The starting design is a minibinder of 89 residues that lays its second and third helices against a helical face of its target, a hemerythrin-like metal-binding protein from Pseudomonadota.

Target sequence: MLIHWGQRFETGITEIDREHRHLVDLTNSLSASLEKPEPHILQSVFMQLAGYICHHLVSEETLAAHHRVDAALQQRLQQEHQAFVAEIGRLQKKMESDPVHTAQALQACLTDFINHHVLVTDFELAAALPKEHPQRHHEASEAEHRVRTLHGVGGKS

Starting design: DKKEKEEAVKEAKEILEALKELFEEIPDPEDLDFESFKEFLDEFLAELQRFFRFFMKFGIDSSDDLKVLIDLLALYFEYRREYLKRIRQ

The two are predicted to dock like this:
Amino acid sequence: MLIHWGQRFETGITEIDREHRHLVDLTNSLSASLEKPEPHILQSVFMQLAGYICHHLVSEETLAAHHRVDAALQQRLQQEHQAFVAEIGRLQKKMESDPVHTAQALQACLTDFINHHVLVTDFELAAALPKEHPQRHHEASEAEHRVRTLHGVGGKS
Amino acid sequence: DKKEKEEAVKEAKEILEALKELFEEIPDPEDLDFESFKEFLDEFLAELQRFFRFFMKFGIDSSDDLKVLIDLLALYFEYRREYLKRIRQ
């Protein structure tokens, strides 16, 4: 496989690491099909990327905002996410007319995103978030609930 | 089975087209107040996520519907970034 999952990918935040593992596995499965991409495989990869985009990328931006991560880091996260989503859309539109080139370009796009976003920007994000521990994970969920409750109490109309 | 999947695909296409029309009717982001813009973005994303889970459940493999979904996600991220920039000012 082109990308070996190991400790260098582990941010220590369970949900982030799970989604990043999924992206690595998806990239490796695409790499196995580059010379003779079957339409079903390529479409499945784009479908799974749509899920990654609408869940994981949004979750990262939401976590960064909720924990008031440094504004410059939040902006970089958002810019890199927007650029990635735009490129995925551009490539998906070429899937049927040029599937071999699209598969190659998509594999390069995902590898670049892993190397320059997942392993760099997302690790900076993870370092700026509360450290995850089984006890802390449970407590953090309760704290997030309390915060939402406090904000709701302050409203008058 | 195949009949249930075909009905699900038809329903999904109708819902995605309605979302696309709704998104196109929104005024320029600069014309919306911040709370209204945030509420729309949150609701739109929730609907996109619900439709994505629906597509995965039924194994929908229509490339046209996937194009619409990804286009709507790209628009969502573009508008979200604009909203977040305005909050920081």

All structures and effects described here come from computation, not experiment.

The binder's third helix sets Leu66, Ile70, Leu73 and Phe77 along a largely nonpolar strip that includes target Phe46, Met47, Ile53, Val85 and Ile88. Beside this row, binder Asp71 and Arg80 form salt bridges with target Lys93 and Glu61. The second helix covers the target from Met47 to Val58. Each mutant is made from the baseline, the best design so far, and its swaps carry forward only if it improves on that design.

The first mutant swaps binder lysine 67 to serine, in the third helix, where the lysine rests against target Gln92. Predicted engagement of the target intensifies, and this becomes the baseline. Ser67 hydrogen bonds to the same glutamine, so a short polar group probably suits this spot better than a long, flexible cation.

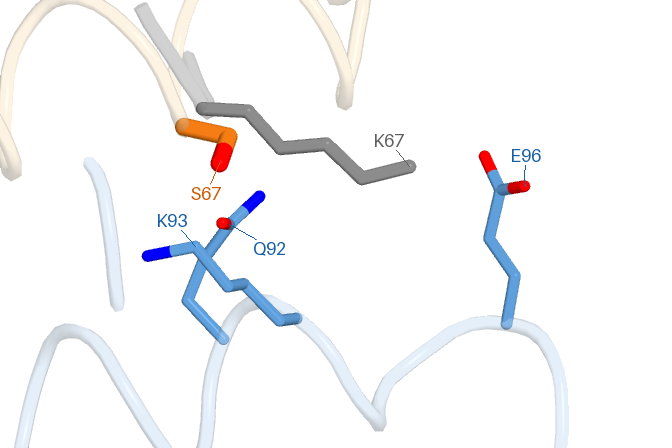
Lysine 67 to serine, with the old side chain gray, the new one orange, and target Gln92, Lys93 and Glu96 blue. Here and below, any dashes link polar atoms that lie close in one sampled model; some don't hold up in repeat predictions, and the text doesn't count them.

Next, phenylalanine 52 to valine comes with arginine 81 to glycine. The second-helix phenylalanine covers target Met47, Ala50, Gly51 and Cys54, while the third-helix arginine meets target Gln78 and hydrogen bonds to Gln82. The result is a computed gain in affinity, and both swaps join Ser67 in the baseline. Val52 keeps only target Cys54, and Gly81 makes little contact. Elsewhere, binder Met56 reaches target Gln48, and hydrogen bonds form from binder Arg88 and the Phe77 backbone to target Gln78 and Gln82, respectively. Removing bulk may let the helices settle, though neither swap can take the credit alone.

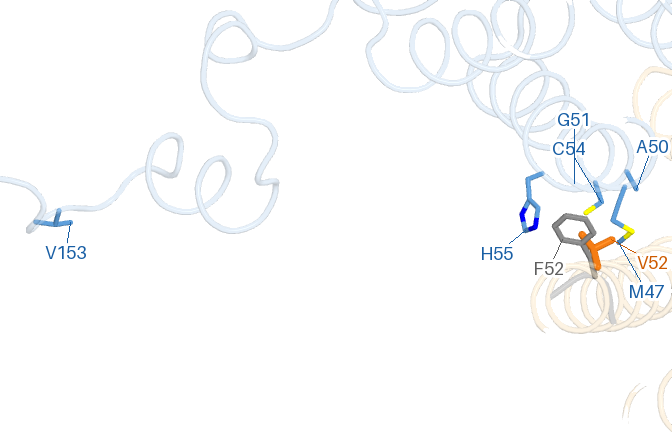
Phenylalanine 52 to valine, beside target Met47, Ala50, Gly51, Cys54 and His55.

Isoleucine 60 to threonine is paired with leucine 66 to lysine. The isoleucine, in a loop, bonds through its backbone to target Gln43, and the leucine lies against target Phe46, Met47 and Gln92. Modelled binding strength shrinks sharply. Both positions largely let go, and binder Ser63 loses contacts with target Gln92 and Glu96. Lysine may sit poorly on this nonpolar patch, but the loop swap could also be responsible.

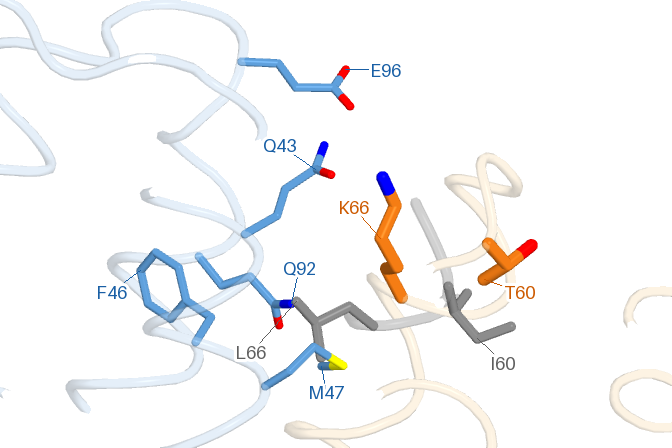
Leucine 66 to lysine and isoleucine 60 to threonine, near target Gln43, Phe46, Met47 and Gln92.

Another mutant combines aspartate 71 to leucine with phenylalanine 77 to glutamine. The aspartate pairs with target Lys93, and the ring nests among target Ile53, Leu57, Val58, Glu61, His81 and Val85. With these swaps in place, the target is predicted to be engaged far worse than by the baseline. The salt bridge disappears, and Gln77 reaches only target Gln82 and Val85. An underfilled pocket is a likely cause, though its cost cannot be separated from that of the lost charge pair.

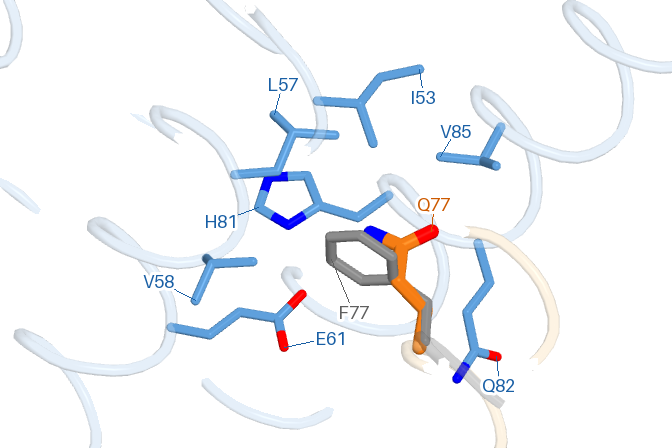
Phenylalanine 77 to glutamine, among target Ile53, Leu57, Val58, His81, Gln82 and Val85.

Serine 63 to proline alters the start of the third helix, where the serine hydrogen bonds to target Glu96 and, through its backbone, Gln92. Relative to the baseline, the swap seems to leave modelled complex formation unaffected. Proline keeps the backbone bond and leans on target Met95 and Glu96, perhaps making up for the missing hydroxyl.

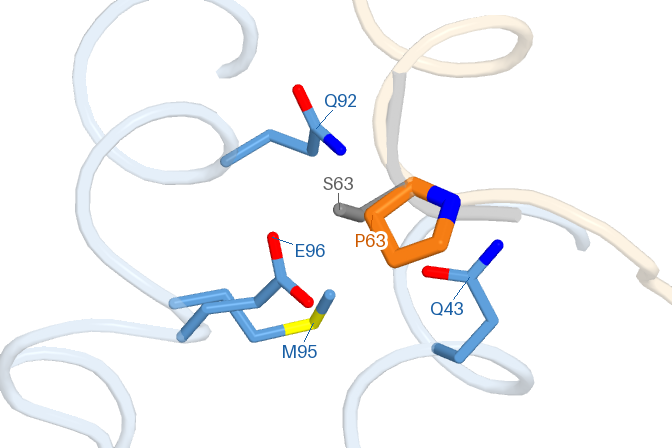
Serine 63 to proline, with target Gln43, Gln92, Met95 and Glu96.

Glutamine 49 to arginine changes a second-helix residue that lies over target Cys54 and His55 and bonds to the cysteine's backbone. Predicted engagement persists unchanged. Arginine reproduces these contacts, suggesting that either long hydrogen bond donor serves and the charge adds little.

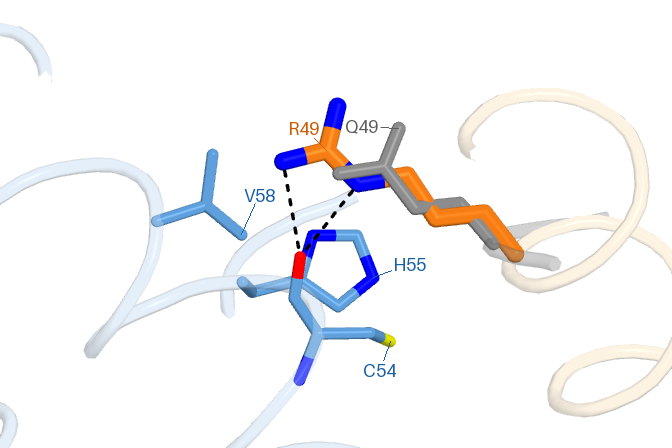
Glutamine 49 to arginine, beside target Cys54, His55 and Val58.

Methionine 56 to aspartate comes with tyrosine 76 to phenylalanine. The methionine touches target Met47 and Gln48, while the tyrosine only grazes target Val58. Assessed against the target, the mutant shows no change in computed affinity. Asp56 has no lasting contact, and Phe76 stays as peripheral as the tyrosine, so the methionine's packing appears dispensable.

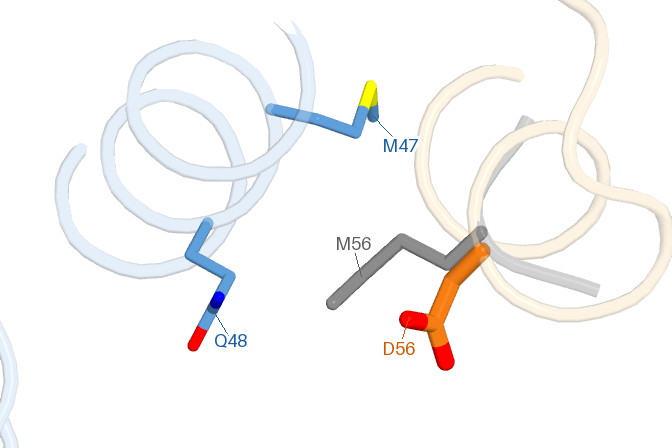
Methionine 56 to aspartate, near target Met47 and Gln48.

Tyrosine 76 to phenylalanine appears again, now with phenylalanine 77 to arginine, changing both the ring that skims target Val58 and the ring in the pocket. Expected binding strength falls steeply. Arg77 forms a salt bridge with target Glu61 and still meets His81 and Val85, but leaves target Ile53, Leu57 and Val58. Since Phe76 is tolerated in the previous mutant, arginine is the likelier cause: a charge pair apparently cannot replace the nonpolar packing.

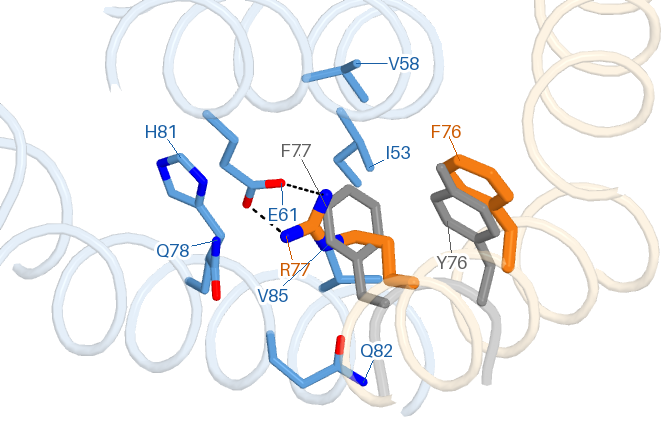
Phenylalanine 77 to arginine and tyrosine 76 to phenylalanine, with target Ile53, Val58, Glu61, His81 and Val85.

Valine 52 to tyrosine is combined with serine 63 to proline. The valine touches only target Cys54, and the serine bonds to target Gln92 and Glu96. With both in place, the target is predicted to be engaged about as well as by the baseline. Tyr52 spreads over target Met47, Ala50, Gly51, Cys54 and His55, and Pro63 sits as before. Binder Met56 loses target Gln48 and binder Arg88 its bond to target Gln74, which may offset the wider coverage.

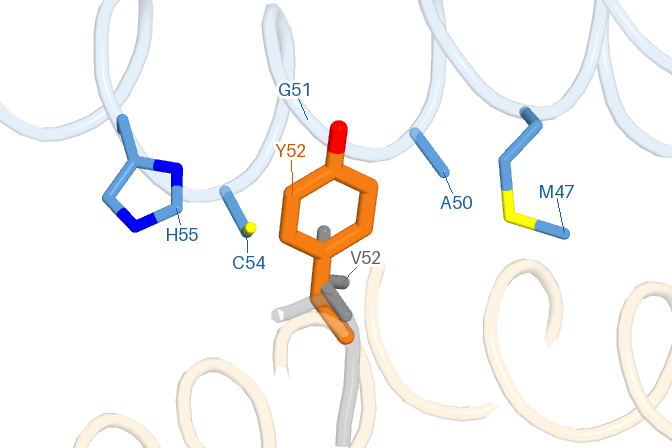
Valine 52 to tyrosine, beside target Met47, Ala50, Gly51, Cys54 and His55.

The next swaps are aspartate 61 to lysine, in the loop brushing target Gln43, and leucine 84 to histidine, in the third helix against target Gln78. Compared with the baseline, modelled complex formation seems unaffected. The Lys61 backbone bonds to target Gln43, while His84 only skims target Ala65 and Gln78. A small gain and loss may cancel, or neither position may matter much.

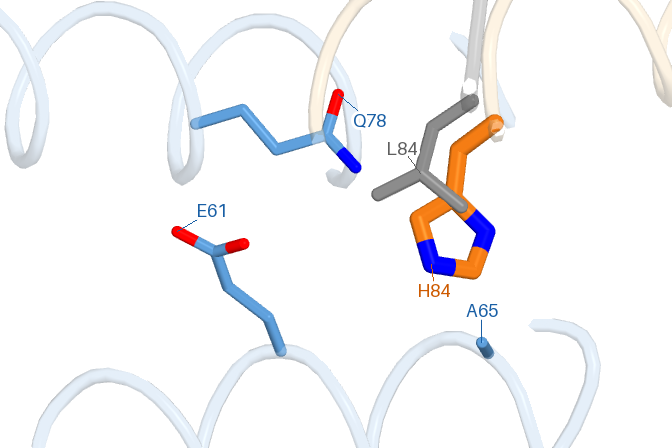
Leucine 84 to histidine, near target Glu61, Ala65 and Gln78.

Valine 52 to histidine, on its own, replaces the small side chain resting on target Cys54. Computed engagement holds steady. Histidine bonds to the backbone of target Met47 and Gly51 and also covers Ala50 and Cys54. As with tyrosine, binder Met56 loses target Gln48, so a ring here may gain contacts at a neighbour's expense.

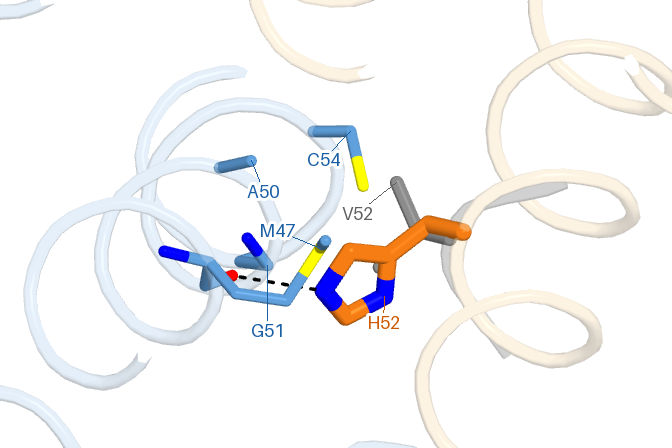
Valine 52 to histidine, with target Met47, Ala50, Gly51 and Cys54.

Arginine 88 to asparagine shortens a residue at the end of the third helix that touches target Ala71 and hydrogen bonds to Gln74 and Gln78. The prediction is essentially no change in affinity. Asn88 retains only a faint contact with target Gln74. The arginine's bonds probably contribute little, as is common where water competes for polar groups.

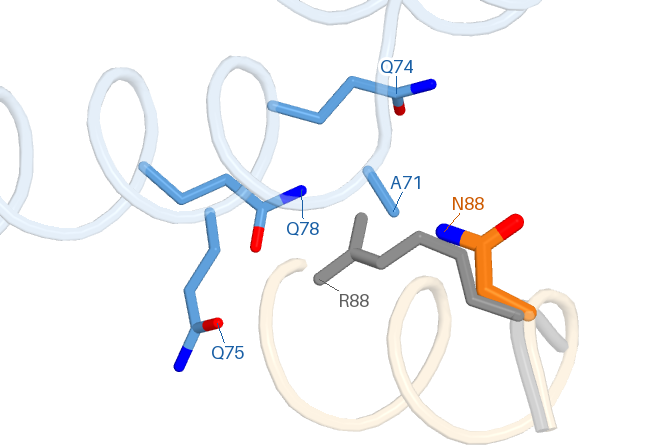
Arginine 88 to asparagine, near target Ala71, Gln74, Gln75 and Gln78.

Valine 52 to asparagine accompanies phenylalanine 77 to tryptophan, changing the contact with target Cys54 and the ring between target Ile53 and Val85. For this mutant, predicted binding strength shrinks. Asn52 keeps the valine's contact. Trp77 retains the pocket contacts and bonds to target Glu61 and, through its backbone, Gln78, but binder Arg88 loses its hydrogen bonds. Those bonds seem dispensable in the previous mutant, so the contacts do not readily explain the decline. The larger ring may strain the fit, although asparagine could share the blame.

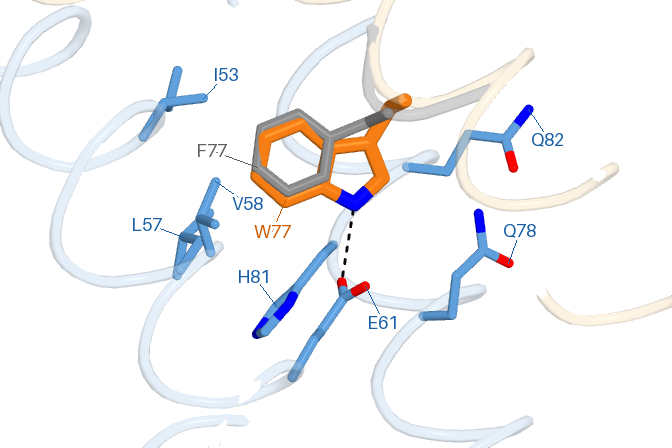
Phenylalanine 77 to tryptophan, among target Ile53, Leu57, Val58, Glu61, Gln78 and His81.

Leucine 66 to isoleucine reshapes the side chain facing target Phe46, Met47 and Gln92. With isoleucine in place, modelled engagement roughly matches the baseline. It trades target Phe46 for Gln43 and keeps the others, suggesting that the exact branching is not critical.

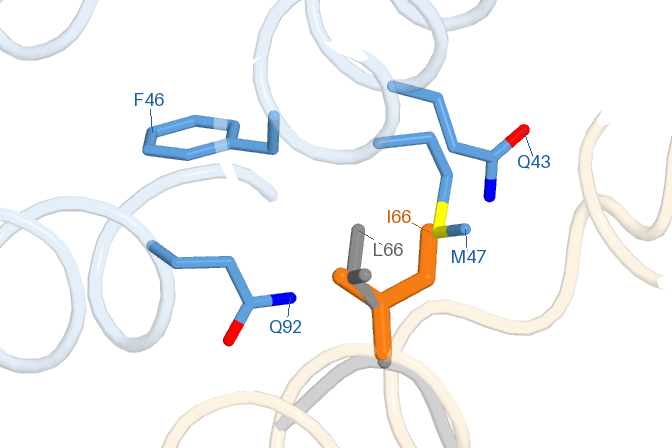
Leucine 66 to isoleucine, beside target Gln43, Phe46, Met47 and Gln92.

Leucine 66 to glutamate puts an acid where the leucine meets that same patch. Relative to the baseline, predicted complex formation appears unaffected. Glu66 keeps the leucine's partners, adds target Gln43, and hydrogen bonds to target Gln92 and the Met47 backbone. Its methylene groups may preserve the packing while the new bonds offset the cost of sheltering a charge.

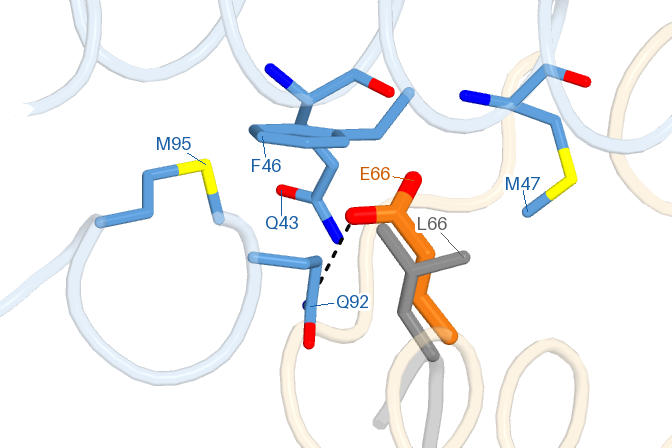
Leucine 66 to glutamate, with target Gln43, Phe46, Met47, Gln92 and Met95.

The best design overall is the second mutant, carrying lysine 67 to serine, phenylalanine 52 to valine and arginine 81 to glycine. It is predicted to bind far better than the starting design, and its interface is modelled with confidence.

Final design: DKKEKEEAVKEAKEILEALKELFEEIPDPEDLDFESFKEFLDEFLAELQRFVRFFMKFGIDSSDDLSVLIDLLALYFEYRGEYLKRIRQ

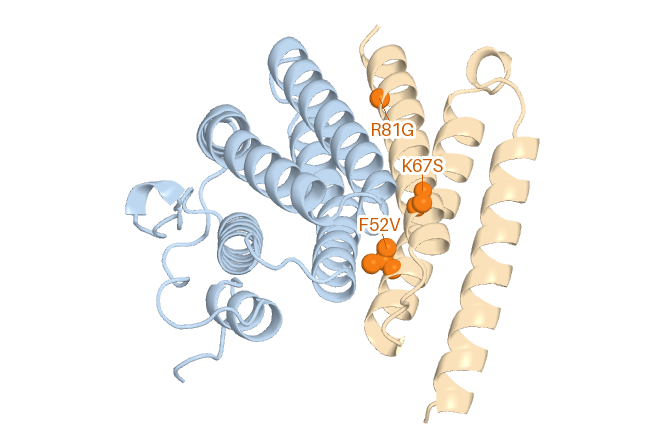
The final complex, with the target pale blue, the binder pale orange and the side chains that differ from the start as orange spheres.

The predictions favor a binder that lays a mostly nonpolar helical face along this target, with phenylalanine at position 77 in the pocket lined by target Ile53, Leu57, Val58, His81 and Val85. Glutamine, arginine and tryptophan there all accompany predicted losses, although each comes with a second swap. Binder Leu45, Phe55, Ile70 and Leu73 supply further packing and Arg80 a salt bridge, but none is varied. Position 66 appears to need a side chain that stays against target Met47 and Gln92, as leucine, isoleucine and glutamate do.

Around this core, the predictions favor serine at binder position 67 and reduced bulk at 52 and 81 taken together, though 52 also accepts tyrosine or histidine. Positions 49, 56, 61, 63, 76, 84 and 88 tolerate the swaps tried without predicted benefit. The changes to avoid are replacing binder Phe77, whether or not the Asp71 salt bridge goes with it, and combining lysine at 66 with threonine at 60.